Designing a minibinder against anthocyanidin 3-O-glucosyltransferase

A tryptophan whose backbone can pair with an incoming strand marks this site on anthocyanidin 3-O-glucosyltransferase from lamiids. Beside it lies a largely hydrophobic surface of strands and helices. Every structure and outcome here is computed, and nothing is measured.

Target sequence, possibly one domain of the enzyme: MVSHLHIGVLAFPFGTHAAPLLALVRRLSASAPNTRFSFFNSSVSNSSLSNERVSDSYGDIRAYDVWDGTPEGFSGSHFEAVGLFLNASPDNFEKAIGEAEEETGMKICCLVTDAFLWFGGDLAAKRGIPWVPFWTAASCSLSVHVYTDEILNAVGSTG

Starting 64-residue binder: SDYVDFAVKQDDPKVFAFSPPPPSSEPAQVKLLLKIFENPEEARKKLDEKKVSAGGWDFYEVEV

Backbone model:
């Protein structure tokens, strides 16, 4: 297992969040040719990244389409779309992670996630593996981390 | 220089937070992340130098 590592990478599929995360994955893969990266993102976001798409070979980087919880033709607000995503995504990402492990025969040994995917820590903890939240903005601040925690607690705890 | 900015959660040493680095620091960040992937316990132990602590996080600026 040491000579062949499997990293799960979970994207936030809204706005411009996924592109910096994919750029990181490409840099990591270039320096680690024996490491598999499974990139989990929505089909819409994956399609919009197509000219930078994770698609060269299954040996290095593989993109997976994960439903983001928004029905076809959704016309609601941005906050409504994010809310639907947060409700559906923990189960949908966990399922996709399992599919990637089964397909490769390799357990994921670390989860790298957009920091807005606060449930990423729960998924990593269930597996006993490290969690690497990645802030896609230029700077990471304590106030952003605290605000994210407060939002996730409000959404996830009492509904 | 080859400095990497990141944070480790005080109550969970398996949580390593990163943000996009300046271009000159990209290779160092890659190197550190690959070490975390391979052996997070060893990578954490080697980060005992100079840090700032705030808001439940230990912040590092280390040369790799």
């Amino acid at each position: 297992m040491v000579s062949h590592l499997h990293i799960g990478v979970l994207a936030f599929p809204f706005g411009t969040h996924a592109a910096p995360l994919l750029a990181l994955v490409r840099r990591l893969s270039a320096s680690a040719p024996n490491t598999r990266f499974s990139f989990f993102n929505s089909s819409v976001s994956n399609s919009s990244l197509s000219n930078e798409r994770v698609s060269d070979s299954y040996g290095d980087i593989r993109a997976y389409d994960v439903w983001d919880g928004t029905p076809e033709g959704f016309s609601g607000s941005h906050f409504e779309a994010v809310g639907l995503f947060l409700n559906a995504s923990p189960d949908n990402f966990e399922k996709a992670i399992g599919e990637a492990e089964e397909e490769t025969g390799m357990k994921i040994c670390c989860l790298v996630t957009d920091a807005f995917l606060w449930f990423g820590g729960d998924l990593a903890a269930k597996r006993g593996i490290p969690w690497v939240p990645f802030w896609t903005a230029a700077s990471c601040s304590l106030s952003v981390h605290v605000y994210t925690d407060e939002i996730l607690n409000a959404v996830g705890s009492t509904g | 220089s080859d400095y990497v900015d990141f944070a480790v959660k005080q109550d969970d040493p398996k949580v390593f937070a990163f943000s996009p680095p300046p271009p000159s620091s990209e290779p160092a960040q890659v190197k550190l992340l690959l070490k975390i992937f391979e052996n997070p316990e060893e990578a954490r132990k080697k980060l005992d130098e100079k840090k700032v602590s705030a808001g439940g996080w230990d912040f590092y600026e280390v040369e790799v």

The binder's second strand forms backbone hydrogen bonds with target Trp131, Pro133 and Trp135, while its first helix lies against target Leu24, Arg27 and Leu28. Each round changes the best binder so far, called the current lead, and is judged against it.

1. Q: What does p.Leu33Glu do in the first helix? A: It is predicted to impair binding severely. Binder Leu33 rests against target Leu24 and Leu28, whereas the variant cannot be placed reliably. Burying a charge between leucines is probably too costly.

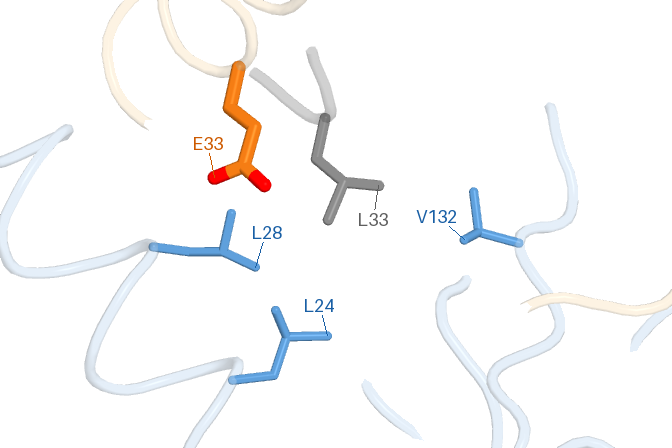
The p.Leu33Glu variant overlaid on the earlier pose, with the old side chain gray, the new one orange and target Leu24, Leu28 and Val132 blue. The close-ups each come from a single predicted structure, whose polar contacts are dashed; the discussion ignores those that don't recur across predictions.

2. Q: How do p.Ala17Val and p.Ser19Gly fare in the second strand? A: The pair ranks far worse. Binder Ala17 only grazes target Pro133, and Ser19 brushes target Phe134, Trp135 and Cys140. The variant has no dependable pose. Glycine may loosen the strand, but the two effects cannot be separated.

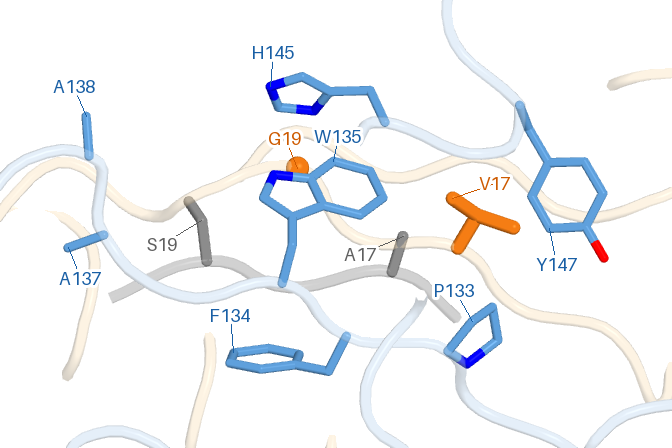
Changes p.Ala17Val and p.Ser19Gly with target Pro133, Phe134 and Trp135.

3. Q: What follows from p.Leu33Tyr with p.Ala54Pro? A: Predicted binding is much weaker, and the binder's placement becomes uncertain. Tyrosine may be too bulky or polar for the spot against target Leu24 and Leu28. Binder Ala54 has no lasting target contact, though proline could distort the third strand, where it sits.

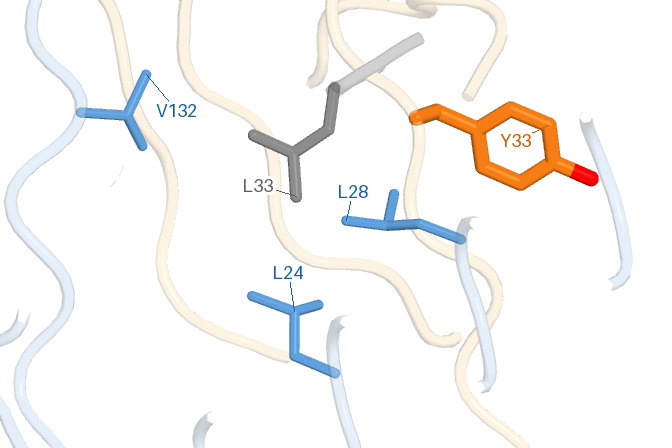
The p.Leu33Tyr change on the earlier pose, with target Leu24, Leu28 and Val132.

4. Q: What about p.Phe16Trp with p.Ala17Met, both in the second strand? A: Together they are predicted to improve binding, and this design becomes the current lead. Binder position 16 keeps its backbone hydrogen bond to target Trp131. Where alanine hardly reaches target Pro133, methionine presses against it and Leu142, although binder Pro20 loses contact with target Ala137. The longer nonpolar side chain plausibly helps, but neither change is tested alone.

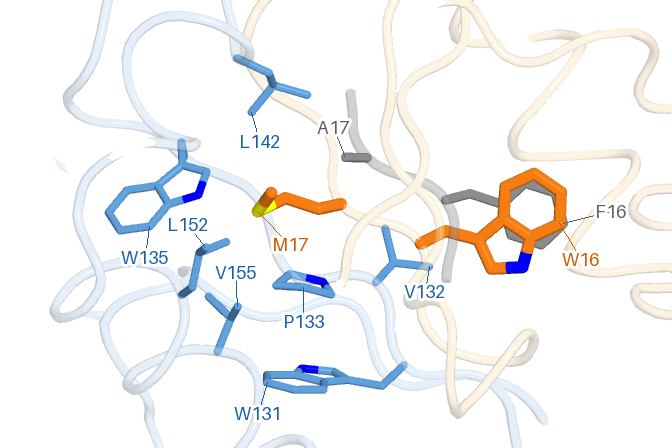
Changes p.Phe16Trp and p.Ala17Met with target Trp131, Pro133 and Leu142.

5. Q: How does p.Leu34Ala in the first helix compare? A: Predicted affinity decreases sharply. Binder Leu34 nestles against target Leu28, Ser31 and Ala32, while alanine keeps no steady contact. A methyl group appears too short to reach this face of the target helix.

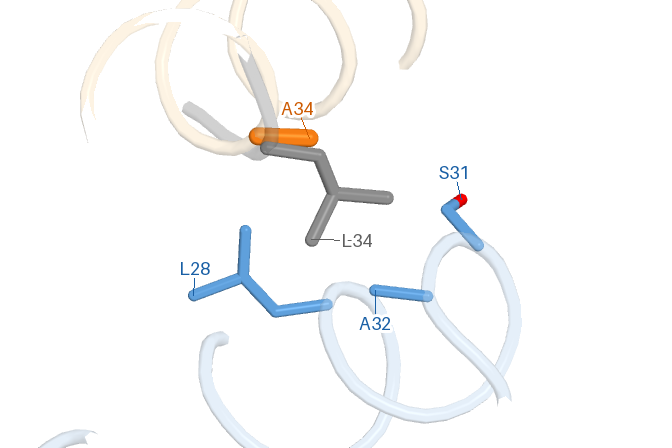
The p.Leu34Ala change with target Leu28, Ser31 and Ala32.

6. Q: What happens with p.Ser19Trp and p.Trp57Val? A: The combination is predicted to be highly damaging, leaving no trustworthy pose. In the current lead, Ser19 sits against target Leu142, where tryptophan may not fit. Binder Trp57, in the fourth strand, has no consistent target contact but could support the binder's own fold.

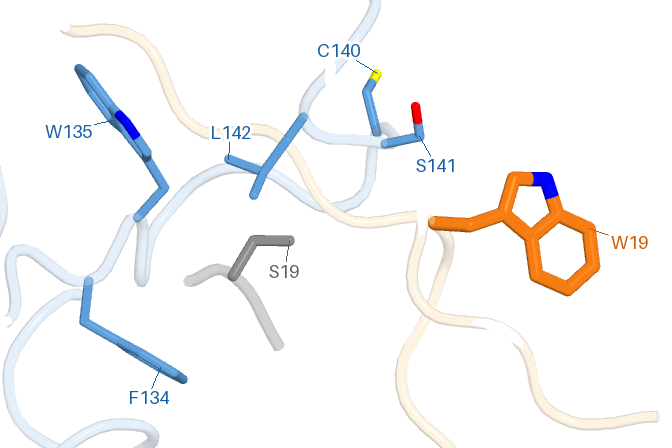
The p.Ser19Trp change on the earlier pose, with target Phe134, Trp135 and Leu142.

7. Q: What is the effect of p.Trp16Val? A: The design ranks far worse and cannot be positioned with confidence. Binder Trp16 meets target Trp131 through a backbone hydrogen bond that valine could also make, so the contacts do not explain the result. A large aromatic side chain may help hold the strand in shape.

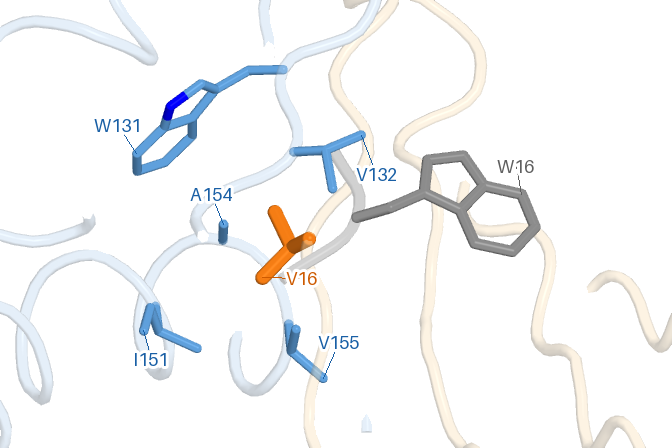
The p.Trp16Val change with target Trp131, Val132 and Val155.

8. Q: How do p.Ala7Ser and p.Ala54Ser, in the first and third strands, affect the design? A: Predicted binding is far weaker, with no clear placement. Binder Ala7 only skims target Leu142, and Ala54 has no regular target partner, so direct contacts offer little explanation.

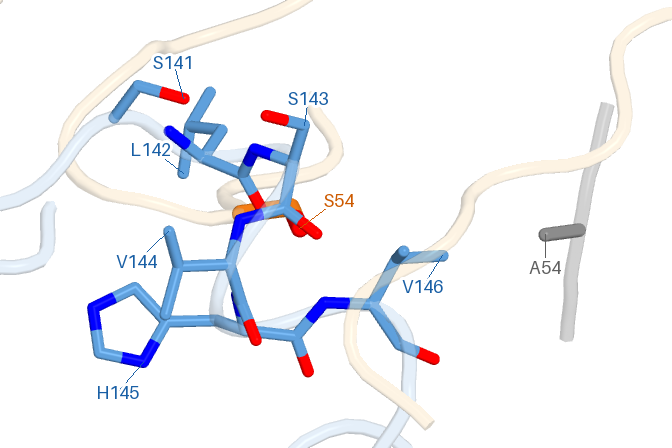
The p.Ala54Ser change on the earlier pose, with target Leu142, Ser143 and Val146.

9. Q: What does p.Pro20Leu do in the loop after the second strand? A: Predicted affinity increases, and the change joins the current lead. Leucine retains proline's contacts with target Phe134 and Thr136, reaches the target's own Pro20 and adds a backbone hydrogen bond with target Trp135. Unlike proline, leucine has a backbone NH to donate, which may extend the strand pairing. Elsewhere, binder Val30 loses contact with target Arg27.

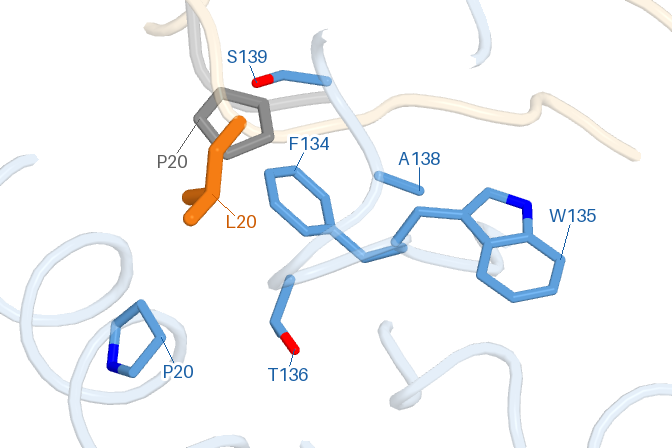
The p.Pro20Leu change with target Pro20, Phe134, Trp135 and Thr136.

10. Q: What comes of p.Asp5Glu with p.Met17Phe? A: They are predicted to impair binding. Binder position 5, in the first strand, has no steady target contact either way. Met17 now lies against target Pro133 and Trp135, and phenylalanine keeps both while adding target Ala115. The rigid ring may fit less comfortably, but either change could be responsible.

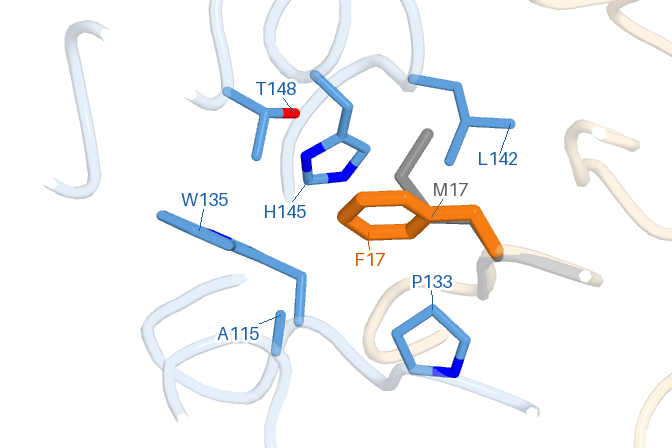
The p.Met17Phe change with target Ala115, Pro133 and Trp135.

11. Q: How does p.Val15Ile fare in the second strand? A: It ranks worse. Binder Val15 touches target Trp131 and Pro133, whereas isoleucine keeps only Trp131. The extra carbon seems to disturb a close fit.

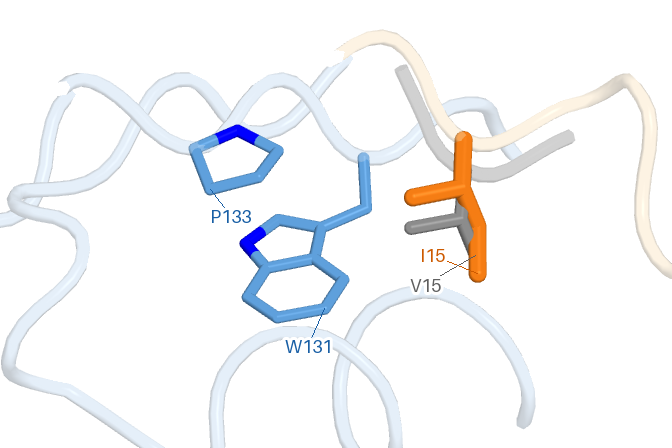
The p.Val15Ile change with target Trp131 and Pro133.

12. Q: What about p.Phe37Met in the first helix? A: Predicted binding is weaker. The binder's ring lodges among target Ile7, Leu28, Phe37, Cys110 and Val112. Methionine retains only Ile7 and Cys110, suggesting that it fills this hydrophobic pocket less completely. A new contact between binder Trp57 and target Val146 apparently does not compensate.

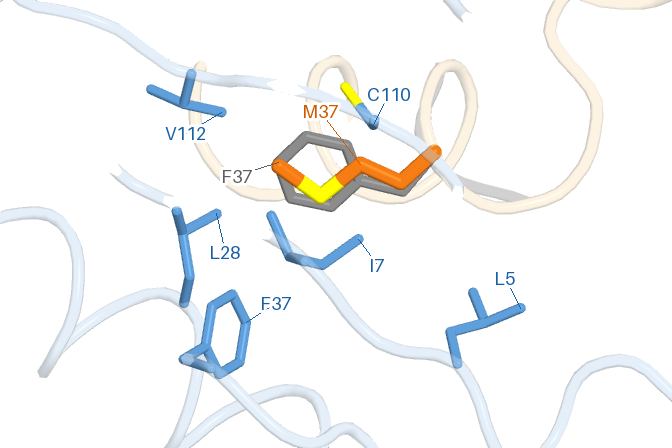
The p.Phe37Met change with target Ile7, Leu28, Phe37, Cys110 and Val112.

13. Q: What results from p.Ser19Ala with p.Val52Glu? A: Predicted affinity decreases greatly, and no reliable pose emerges. Alanine removes the binder's hydroxyl near target Leu142. Binder Val52 makes no lasting target contact, but glutamate could destabilize its third strand, so the cause stays open.

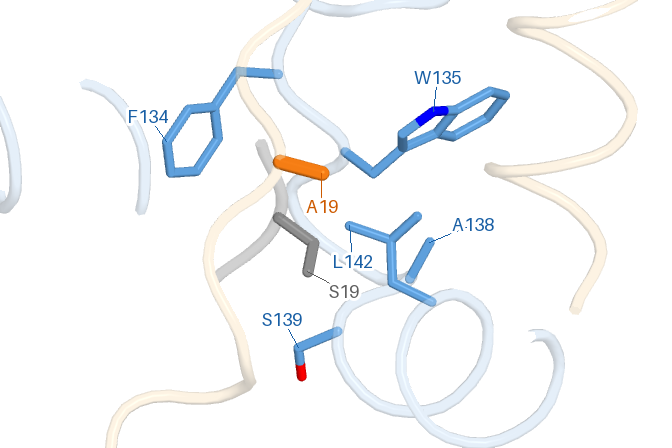
The p.Ser19Ala change on the earlier pose, with target Trp135, Ser139 and Leu142.

14. Q: How do p.Ser19Glu and p.Lys50Pro compare with the current lead? A: They rank far worse, with the binder's position unresolved. Glutamate would bring a charge near the nonpolar target Leu142. Binder Lys50 lies in a loop without steady target contact, and proline might bend that loop unfavorably.

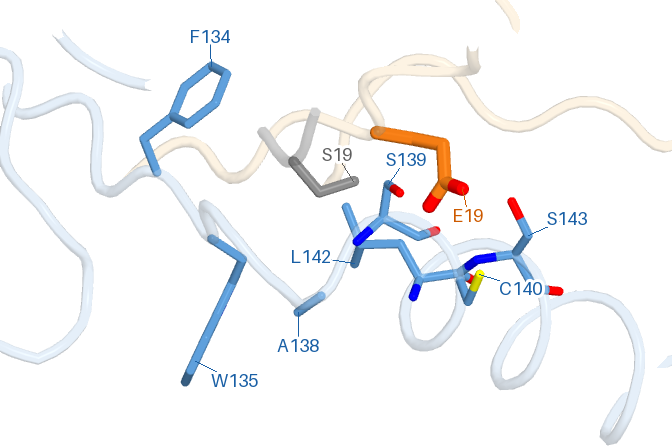
The p.Ser19Glu change on the earlier pose, with target Trp135, Cys140 and Leu142.

15. Q: What do p.Ser19Val and p.Val30Ala do together? A: They are predicted to be very damaging, and the modelled complex is uncertain. A branched valine may crowd the place where serine meets target Leu142. Shortening binder Val30, in the first helix, could also cost its contact with target Leu28.

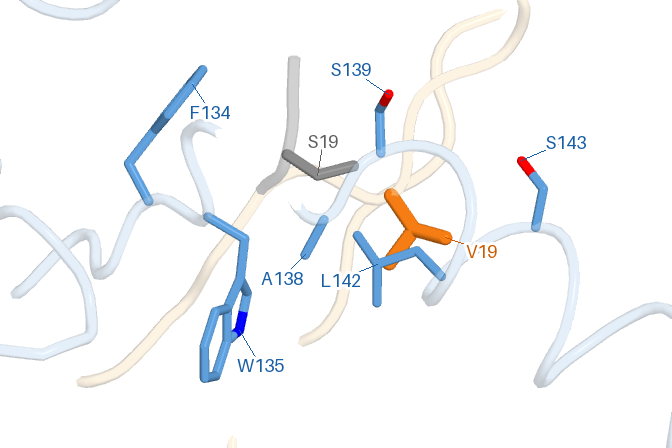
The p.Ser19Val change on the earlier pose, with target Phe134, Ser139 and Leu142.

16. Q: What is the effect of p.Glu38Asp with p.Phe59Met? A: Predicted binding is much weaker, without a convincing pose. Binder Glu38 only brushes target Leu5, while Phe59, in the fourth strand, leans on target Val146. Aspartate may unsettle the first helix, or methionine may replace the ring poorly.

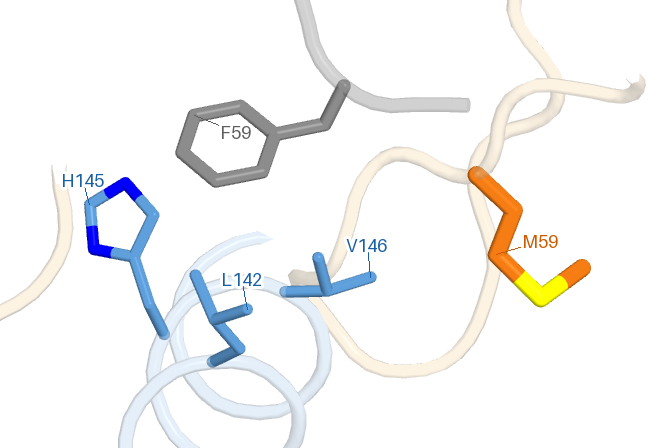
The p.Phe59Met change on the earlier pose, with target Leu142, His145 and Val146.

The best design comes from round 9 and carries p.Phe16Trp, p.Ala17Met and p.Pro20Leu. It ranks far better than the start, and its interface is predicted with confidence.

Final sequence: SDYVDFAVKQDDPKVWMFSLPPPSSEPAQVKLLLKIFENPEEARKKLDEKKVSAGGWDFYEVEV

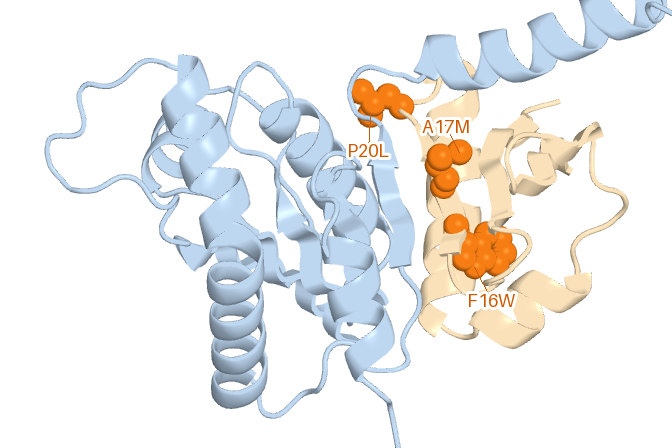
The final complex, with the target pale blue, the binder pale orange and side chains that differ from the start as orange spheres.

The predictions favor a binder that pairs a strand with target Trp131 through Trp135, using the backbone at binder positions 14, 16, 18 and 20. Along this stretch they prefer valine to isoleucine at 15, an aromatic residue at 16 together with methionine at 17, and leucine to proline at 20. Binder Phe18, never varied, covers target Val132 and Phe134. Ser19 seems worth keeping, although every replacement comes with a second change.

On the binder's first helix, the predictions favor leucines at 33 and 34 around target Leu28, and phenylalanine at 37 in the neighboring pocket. Binder Val30 and Phe59 add nonpolar contacts and Glu26 forms a salt bridge with target Arg27, though none is tested alone. The clearest things to avoid are a charge at binder position 33, a short side chain at 34 and the loss of the ring at 16 or 37.